Interviewer: The target is the DNA polymerase beta domain region of a bacterial protein: MTPSIESDPILRAFLERIASVRPLIKRIVLFGSRARGTHRSDSDYDVLLVVSRKDDALLDVLYDAVMDVLLEHGRLVSLKVFPEREFSRLQSLRSPFMEHVNREGVLIG

The starting design is a 93-residue minibinder: MSEEEREREEELLAEAASFALKLIARKLRSGDLERARRYARKMAKFLRKQEERGISLPSVVDNFTILQRHFSSPEDREPDPELLEALRKFLGE

The two are predicted to dock like this:
């Protein structure tokens, strides 16, 4: 993880607000323009989460964090949430989305 | 800031705020009125902050105004049909 990504206040705020469910999250991956370094200052944060199980209680915490960061900092953390089994299946299919994530994604948690 | 840069920021803020409205809509549809009300208060603060910067988000404000009619009533009031229809459009249903 690059120093600029590690110190990014938006990502830090998001990660802090999801700390209560961190044990249910297998991977947190930044992708898209911010992972590539081609972003504008106002670009979204594209974040992929691989989770044990995609249930309502987990999603509530995740989207509470998205809402708080959005309204406090003016930046959107755009989530892609996959159960571990589904993520593994998508990787085996080598979808264009998964090739993009594998090539340029940055593990941030 | 150039006019093109300002217009782009306004578009991004409108898209982000519309996403926040979808989150509020999801909570209203699921019956979580406490979270919906909390998010609506944060949205109102966000929109006031943008107005102070001279940024207008008219479609967001129109839809949020519909939501605000519900939050001026007792907390356990169910959303009216007009609000529910607007929420379904945001959710893509």
């Amino acid at each position: 993880m690059t120093p600029s990504i590690e110190s990014d206040p938006i990502l830090r705020a998001f990660l802090e607000r999801i700390a209560s469910v961190r044990p249910l999250i297998k991977r947190i991956v930044l992708f898209g323009s911010r992972a590539r370094g081609t972003h504008r200052s106002d670009s979204d944060y594209d974040v992929l989460l691989v989770v044990s199980r995609k249930d309502d209680a987990l999603l509530d915490v995740l989207y509470d964090a998205v809402m708080d960061v959005l309204l406090e900092h003016g930046r959107l953390v755009s989530l892609k949430v996959f159960p571990e089994r589904e993520f593994s299946r998508l990787q085996s299919l080598r979808s264009p989305f998964m090739e993009h994530v594998n090539r340029e994604g940055v593990l941030i948690g | 800031m150039s006019e093109e840069e300002r217009e782009r920021e306004e578009e991004l803020l409108a898209e982000a705020a519309s996403f926040a409205l979808k989150l509020i809509a999801r909570k209203l549809r699921s019956g979580d009125l406490e979270r919906a009300r909390r998010y609506a208060r944060k949205m109102a603060k966000f929109l006031r902050k943008q107005e102070e910067r001279g940024i207008s988000l008219p479609s967001v404000v129109d839809n949020f105004t519909i939501l605000q009619r519900h939050f001026s009533s007792p907390e356990d009031r169910e959303p009216d049909p007009e609000l529910l229809e607007a929420l379904r459009k945001f959710l893509g249903e």

Where do they meet?

Designer: Mainly along a target helix, where Tyr63, Met67, Leu70 and Leu71 form a hydrophobic patch bordered by acidic Asp60, Asp64 and Asp68. The target's strand residue Leu76 and loop residues Arg40 to Asp44 extend the site. The binder faces it with its first two helices. Structures and outcomes here are all computed, not measured. Each step is compared with the template, the best design so far.

Interviewer: What does Arg8Asn/Phe19Met do?

Designer: It is computed to be about neutral, so the template stays. On the first helix, Asn8 removes a possible repulsion with the target's Arg40 but finds no lasting partner. Position 19 trades the target's Tyr63 and Leu76 for Leu70 and Gly74 as the binder shifts. Gains and losses may cancel.

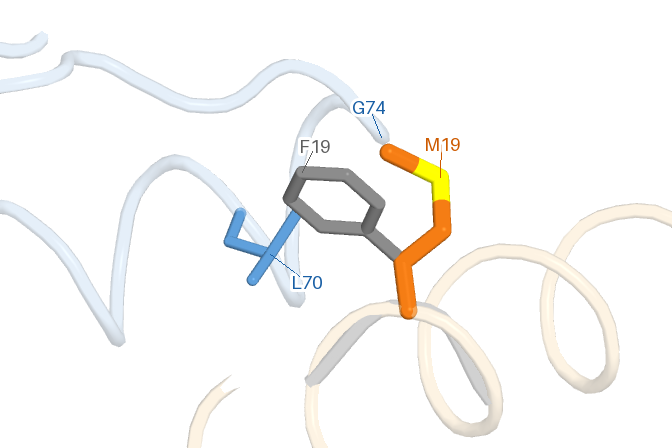
Phe19Met near target Leu70 and Gly74, with the old binder overlaid on the new pose; close-ups show old side chains gray, new ones orange and target residues blue. These views use one predicted model apiece and draw its polar contacts as dashes; some don't hold up in repeat predictions, and the text doesn't count them.

Interviewer: And Ala20Asp/Phe46Ile?

Designer: That is computed to be unfavorable, with no reliable placement of the binder. In the template, Ala20 on the first helix touches the target's Met67, and Phe46 on the second touches Leu71. Burying a charge against methionine could be costly, though either edit may contribute.

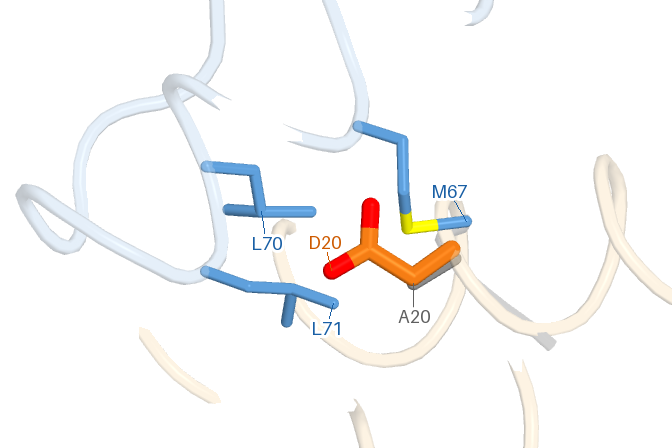
Ala20Asp overlaid on the earlier pose, near target Met67, Leu70 and Leu71.

Interviewer: How about Ala20Arg/Lys27Met?

Designer: This pair is also computed to be unfavorable, and the pose is uncertain. Arginine may be too bulky for alanine's place against the target's Met67, while methionine cannot keep Lys27's salt bridge to the target's Asp60.

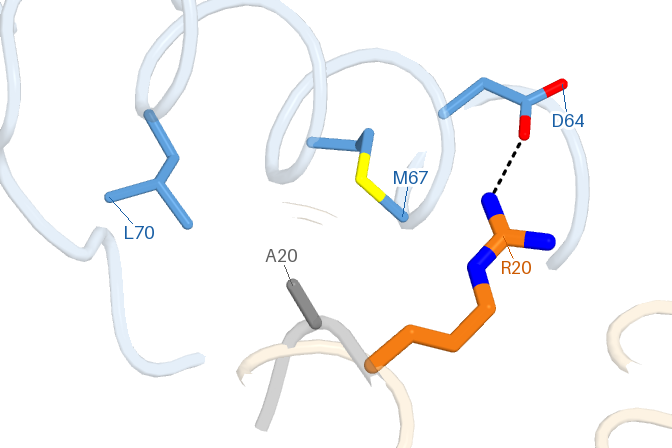
Ala20Arg near target Asp64, Met67 and Leu70.

Interviewer: What comes of Arg35Leu/Lys42Val?

Designer: The change is computed to be unfavorable, without a dependable pose. On the second helix, Arg35 pairs with the target's Asp60 and Asp64, and Lys42 with Asp68 while touching Leu71. Hydrophobic replacements forfeit those salt bridges, although which loss matters is unclear.

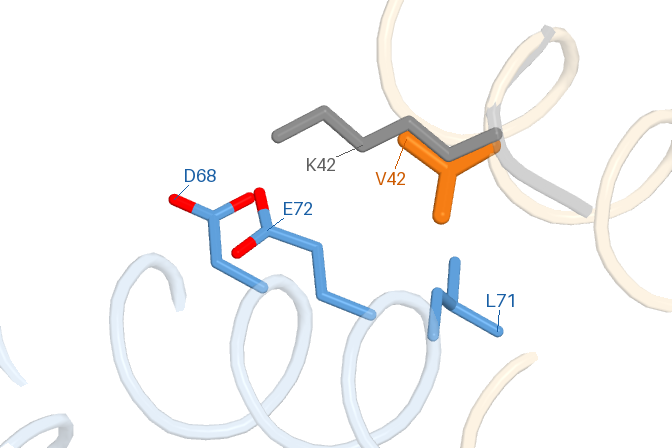
Lys42Val overlaid on the earlier pose, near target Asp68, Leu71 and Glu72.

Interviewer: And Met43Phe/Phe46Ile?

Designer: It is computed to be strongly favorable and becomes the template. On the second helix, Met43 only grazes the target's Leu71, whereas Phe43 lies against Met67, Leu70 and Leu71. Ile46 keeps the Leu71 contact. The binder's Phe19 also reaches Met67, and its Arg26 pairs with Asp60. The ring plausibly covers the hydrophobic patch better, perhaps given room by the smaller Ile46, but credit belongs to the pair.

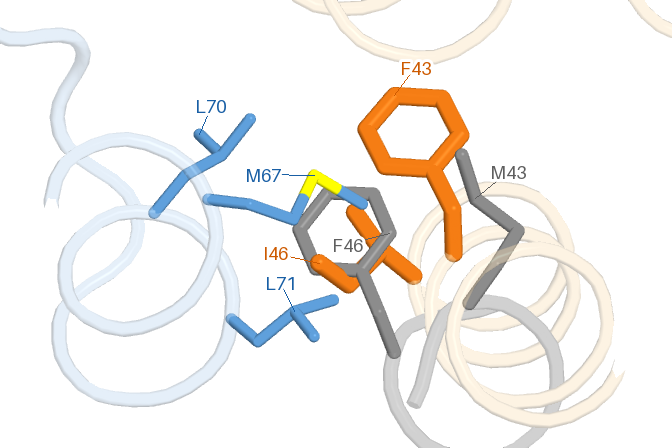
Met43Phe/Phe46Ile beside target Met67, Leu70 and Leu71.

Interviewer: What about Ala20Tyr/Phe43Met?

Designer: That is computed to be strongly unfavorable, with no trustworthy pose. It removes the ring covering the target's Met67 and Leu70 and puts a larger one where Ala20 meets Met67. Each replacement of Ala20 so far is bigger, so space may be tight there.

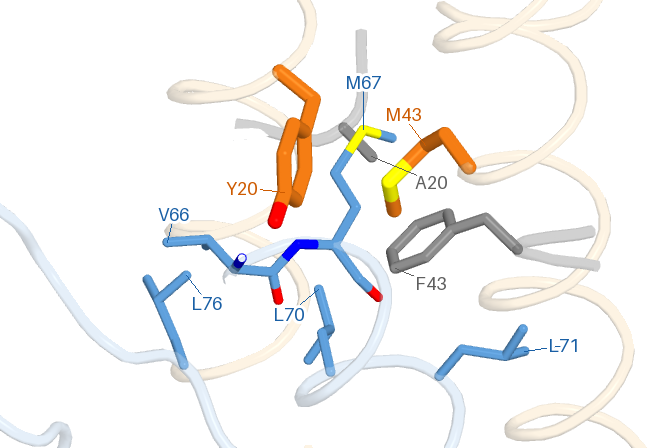
Ala20Tyr/Phe43Met near target Val66, Met67, Leu70, Leu71 and Leu76.

Interviewer: How does Glu15Arg/Ala16Lys fare?

Designer: It is computed to be favorable, and both first-helix edits enter the template. Glu15 touches the target's Leu76 but sits near the like-charged Asp44; Arg15 forms a salt bridge with that aspartate. Lys16 retains alanine's contact with the target's Leu70 and adds a hydrogen bond to the Gly74 backbone. These gains apparently outweigh having the target's positive Arg75 nearby.

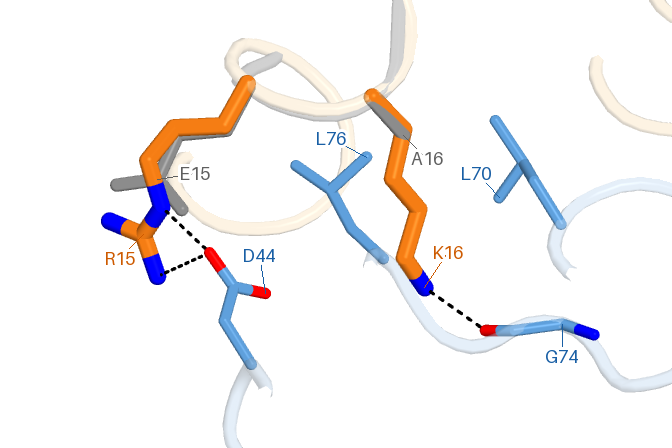
Glu15Arg/Ala16Lys with target Asp44, Leu70, Gly74 and Leu76.

Interviewer: And Leu23Asn/Lys27Arg?

Designer: These are computed to be strongly unfavorable, leaving the placement unresolved. Leu23, on the first helix, rests against the target's Tyr63 and Met67, and Lys27 now bridges Asp60 and Asp64. Arginine keeps the charge, so I suspect the polar asparagine on a hydrophobic surface more.

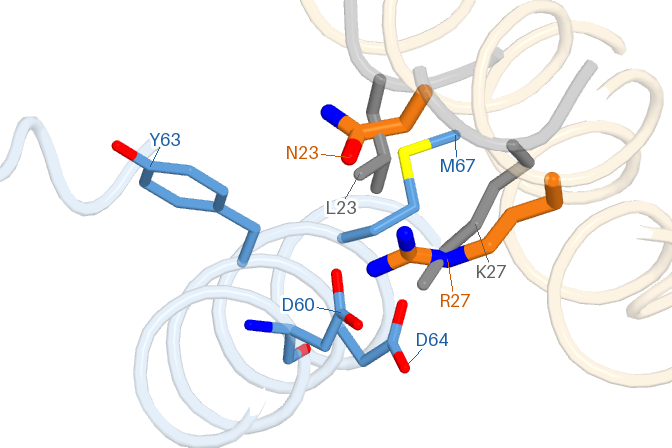
Leu23Asn/Lys27Arg overlaid on the earlier pose, near target Asp60, Tyr63, Asp64 and Met67.

Interviewer: What happens with Lys16Phe/Arg35Lys?

Designer: The result is computed to be unfavorable. Phe16 touches the target's Met67 and Leu70 but cannot hydrogen-bond to Gly74, and position 35 switches from Asp64 to Asp60. The binder shifts, forming salt bridges elsewhere while losing contacts with the target's Asp42, Ser43 and Leu76. The added hydrophobic contact seems not to compensate.

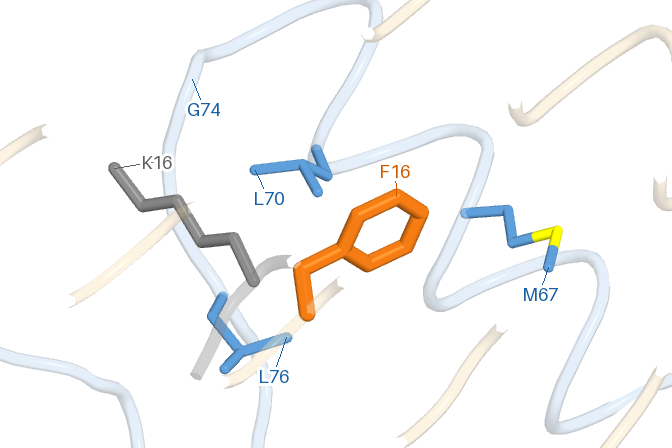
Lys16Phe near target Met67, Leu70, Gly74 and Leu76.

Interviewer: And Arg26Lys/Tyr39His?

Designer: Though conservative, this is computed to be strongly unfavorable, with no settled pose. On the first helix, Arg26 pairs with the target's Asp56 and Asp60, hydrogen-bonds to the Asp56 backbone and leans on Tyr63. On the second, Tyr39 hydrogen-bonds to the target's Asp64 and covers Met67 and Leu71. Lysine lacks arginine's flat, branched tip and histidine lacks tyrosine's reach, so neither may manage both polar and packing roles.

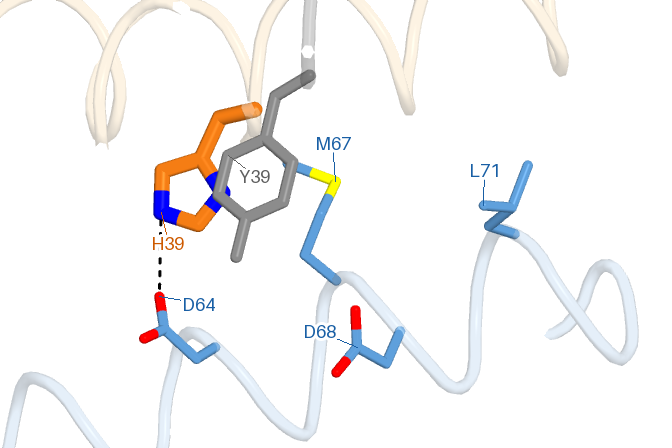
Tyr39His near target Asp64, Met67, Asp68 and Leu71.

Interviewer: What of Phe19Leu/Phe43Tyr?

Designer: It is computed to be strongly unfavorable, and no clear pose emerges. Phe19 spans the target's Tyr63, Val66, Met67 and Leu76, which leucine may cover less fully, while Tyr43 brings a hydroxyl toward the hydrophobic patch. Methionine at 19 is tolerated in an earlier template, so losing that ring need not be the cause.

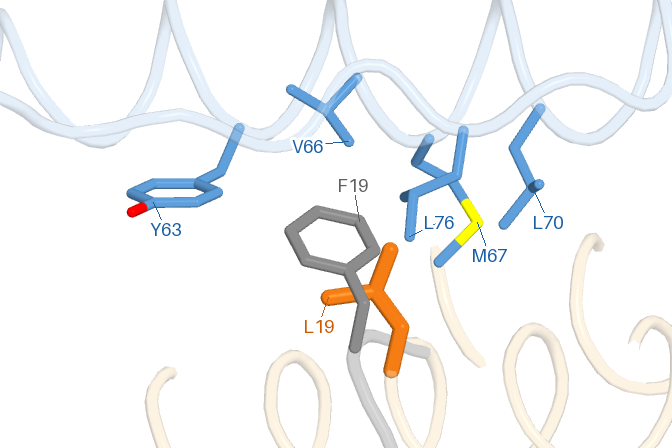
Phe19Leu near target Tyr63, Val66, Met67, Leu70 and Leu76.

Interviewer: And Leu23Ser/Arg35Gly?

Designer: That too is computed to be strongly unfavorable, with the binder's position in doubt. Serine probably leaves the target's Tyr63 and Met67 poorly covered. Glycine gives up Arg35's salt bridge to Asp64 and may loosen the second helix.

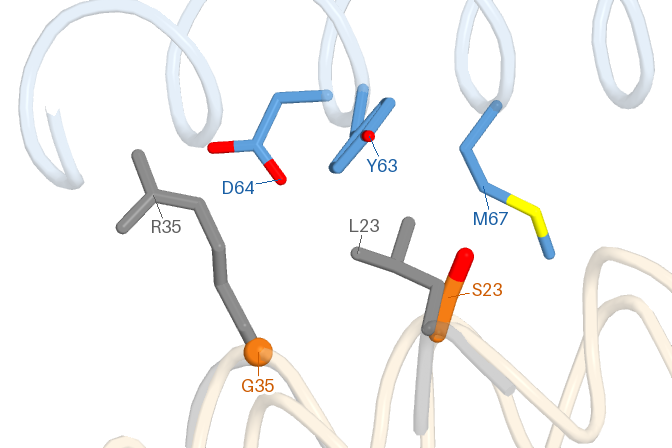
Leu23Ser/Arg35Gly overlaid on the earlier pose, near target Tyr63, Asp64 and Met67.

Interviewer: How about Arg26Tyr/Lys42Tyr?

Designer: The pair is computed to be strongly unfavorable and yields no reliable pose. Tyr26 cannot reproduce arginine's salt bridges to the target's Asp56 and Asp60. Lys42 touches just Leu71 in this template, and what a ring does there is unclear.

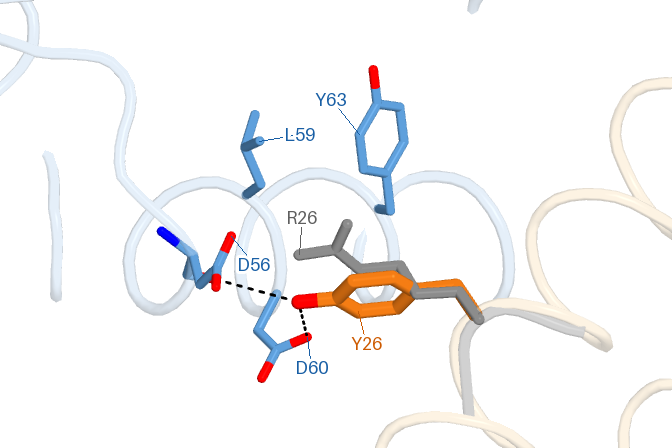
Arg26Tyr near target Asp56, Leu59, Asp60 and Tyr63.

Interviewer: What does Leu23Arg/Phe43Leu give?

Designer: A change computed to be strongly unfavorable. Arg23 keeps the target's Tyr63 but loses Met67, and Leu43 has no lasting contact where phenylalanine meets Met67 and Leu70. The binder shifts, and its Arg26 lets go of Asp56. Both edits withdraw from Met67, suggesting that covering it matters.

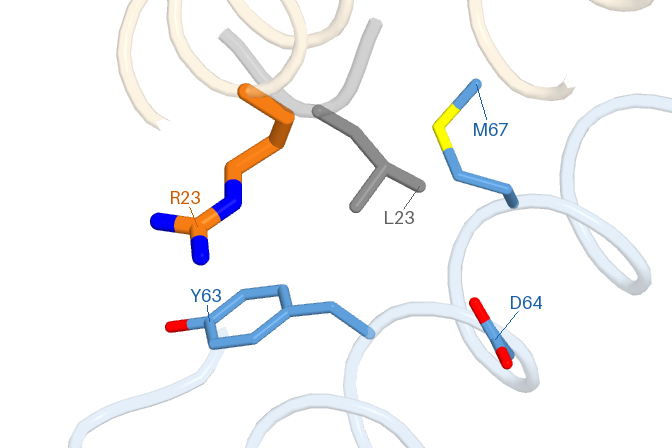
Leu23Arg near target Tyr63, Asp64 and Met67.

Interviewer: And Lys16Leu/Tyr39Arg?

Designer: It is computed to be strongly unfavorable. Leu16 touches the target's Leu70 and Leu76 but loses the Gly74 hydrogen bond. Arg39 gains a salt bridge to Asp64 and keeps Met67, yet gives up Leu71. The binder's Arg8 and Leu12 also lose contacts with the target's Ser43 and Asp42. The new charge pair apparently cannot offset all that.

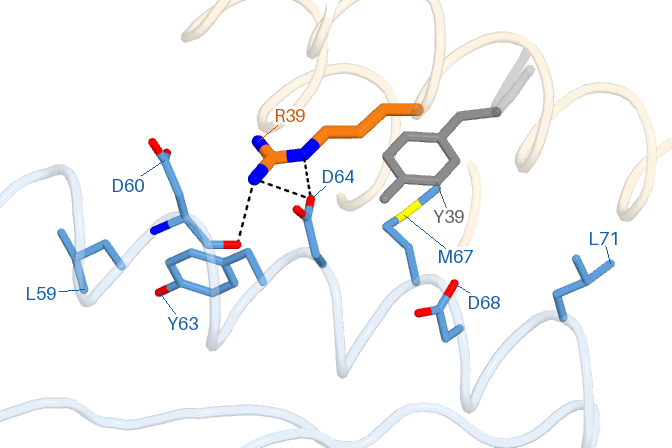
Tyr39Arg near target Asp64, Met67 and Leu71.

Interviewer: What about Arg15Gln/Arg26Ile?

Designer: This is computed to be strongly unfavorable, with no convincing placement. Neutral side chains cannot keep Arg15's salt bridge to the target's Asp44 or Arg26's to Asp56 and Asp60, so the first helix probably loses anchoring on both sides of the patch.

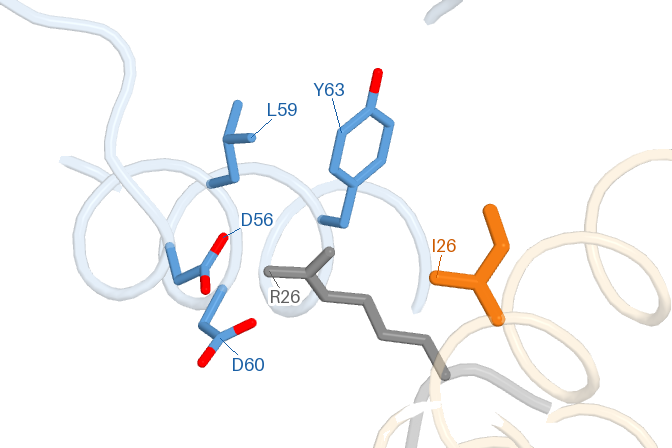
Arg26Ile near target Asp56, Leu59, Asp60 and Tyr63.

Interviewer: And Arg8Gln/Phe43Trp?

Designer: Together they are computed to be strongly unfavorable. Here Arg8 pairs with the target's Asp42, hydrogen-bonds to Ser43 and lies against Arg40; Gln8 merely brushes Arg40. The earlier neutral Arg8Asn step has no such bonds to lose. Trp43 still meets the target's Met67 and Leu70, but the binder's Ile46 loses Leu71 and its Lys27 loses Asp60, perhaps because the larger ring disturbs the fit.

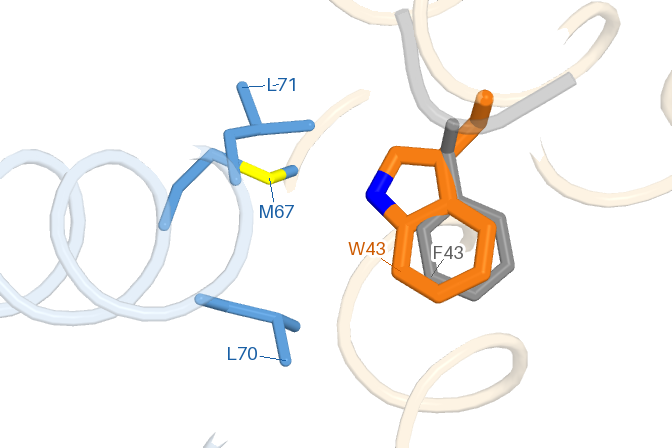
Phe43Trp beside target Met67, Leu70 and Leu71.

Interviewer: How does Lys22Met/Lys42Asp turn out?

Designer: It is computed to be favorable and becomes the template. On the first helix, Lys22 has no stable partner, whereas Met22 reaches the target's Tyr63, plausibly extending the hydrophobic cover. The binder's Asp42 touches the target's Leu71 just as lysine does, so the contacts don't explain any benefit from reversing that charge.

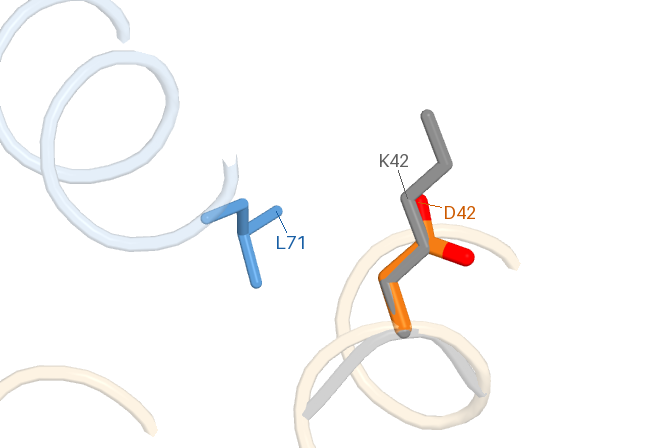
Lys42Asp beside target Leu71.

Interviewer: And Lys27Ser/Arg35Lys?

Designer: That is computed to be strongly unfavorable. Ser27 loses lysine's salt bridges to the target's Asp60 and Asp64, and position 35 again moves from Asp64 to Asp60. The binder's Arg38 picks up Asp64, but its Ala20 and Phe43 lose Met67 and its Tyr39 loses Leu71. The charged edge may help keep the hydrophobic center seated.

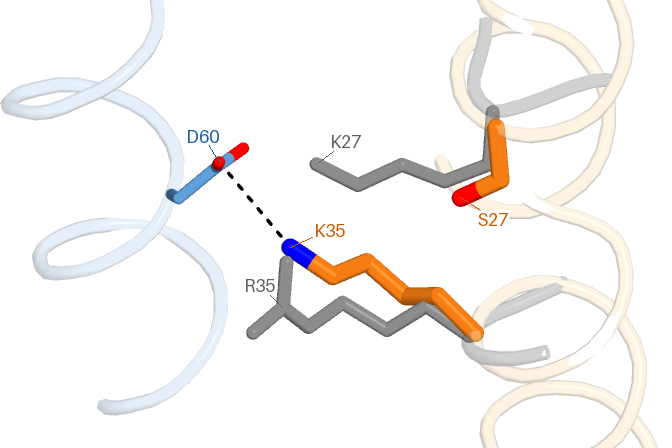
Lys27Ser/Arg35Lys near target Asp60, with the old binder overlaid on the new pose.

Interviewer: Which design is best overall?

Designer: The one carrying Glu15Arg/Ala16Lys/Lys22Met/Lys42Asp/Met43Phe/Phe46Ile. It is computed to be far more favorable than the start, with a confidently predicted interface: MSEEEREREEELLARKASFALMLIARKLRSGDLERARRYARDFAKILRKQEERGISLPSVVDNFTILQRHFSSPEDREPDPELLEALRKFLGE

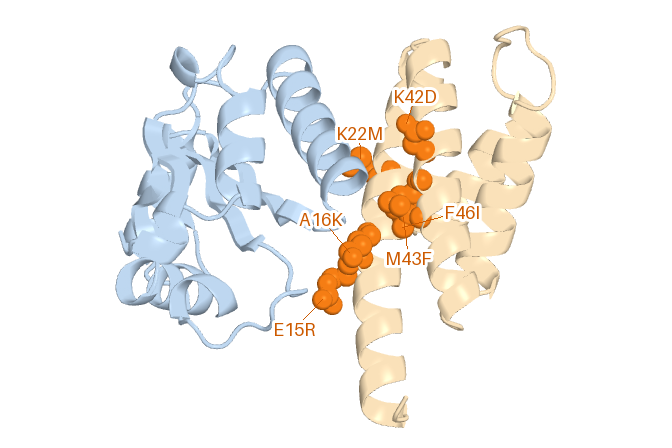
The whole final complex, target pale blue and binder pale orange, with side chains that differ from the start as orange spheres.

Interviewer: What does this target want from a binder?

Designer: The predictions favor close hydrophobic cover of the target's Tyr63, Met67, Leu70 and Leu71. On the binder, that means phenylalanine at 19 and 43, leucine at 23, methionine at 22, isoleucine at 46 and a small alanine at 20, with Tyr39 both packing and hydrogen-bonding to the target's Asp64.

Around that center they favor long positive side chains: Arg8 and Arg15 for the target's Asp42 and Asp44, Arg26, Lys27 and Arg35 for its Asp56, Asp60 and Asp64, and Lys16 for its Gly74 backbone. Binder position 42 need not be positive.

They disfavor bulk or charge at 20, polar residues at 23, substitutes for Phe43 or Tyr39, and stripping the charges that face the target's aspartates. Because the edits come in pairs, these single-position preferences remain inferences.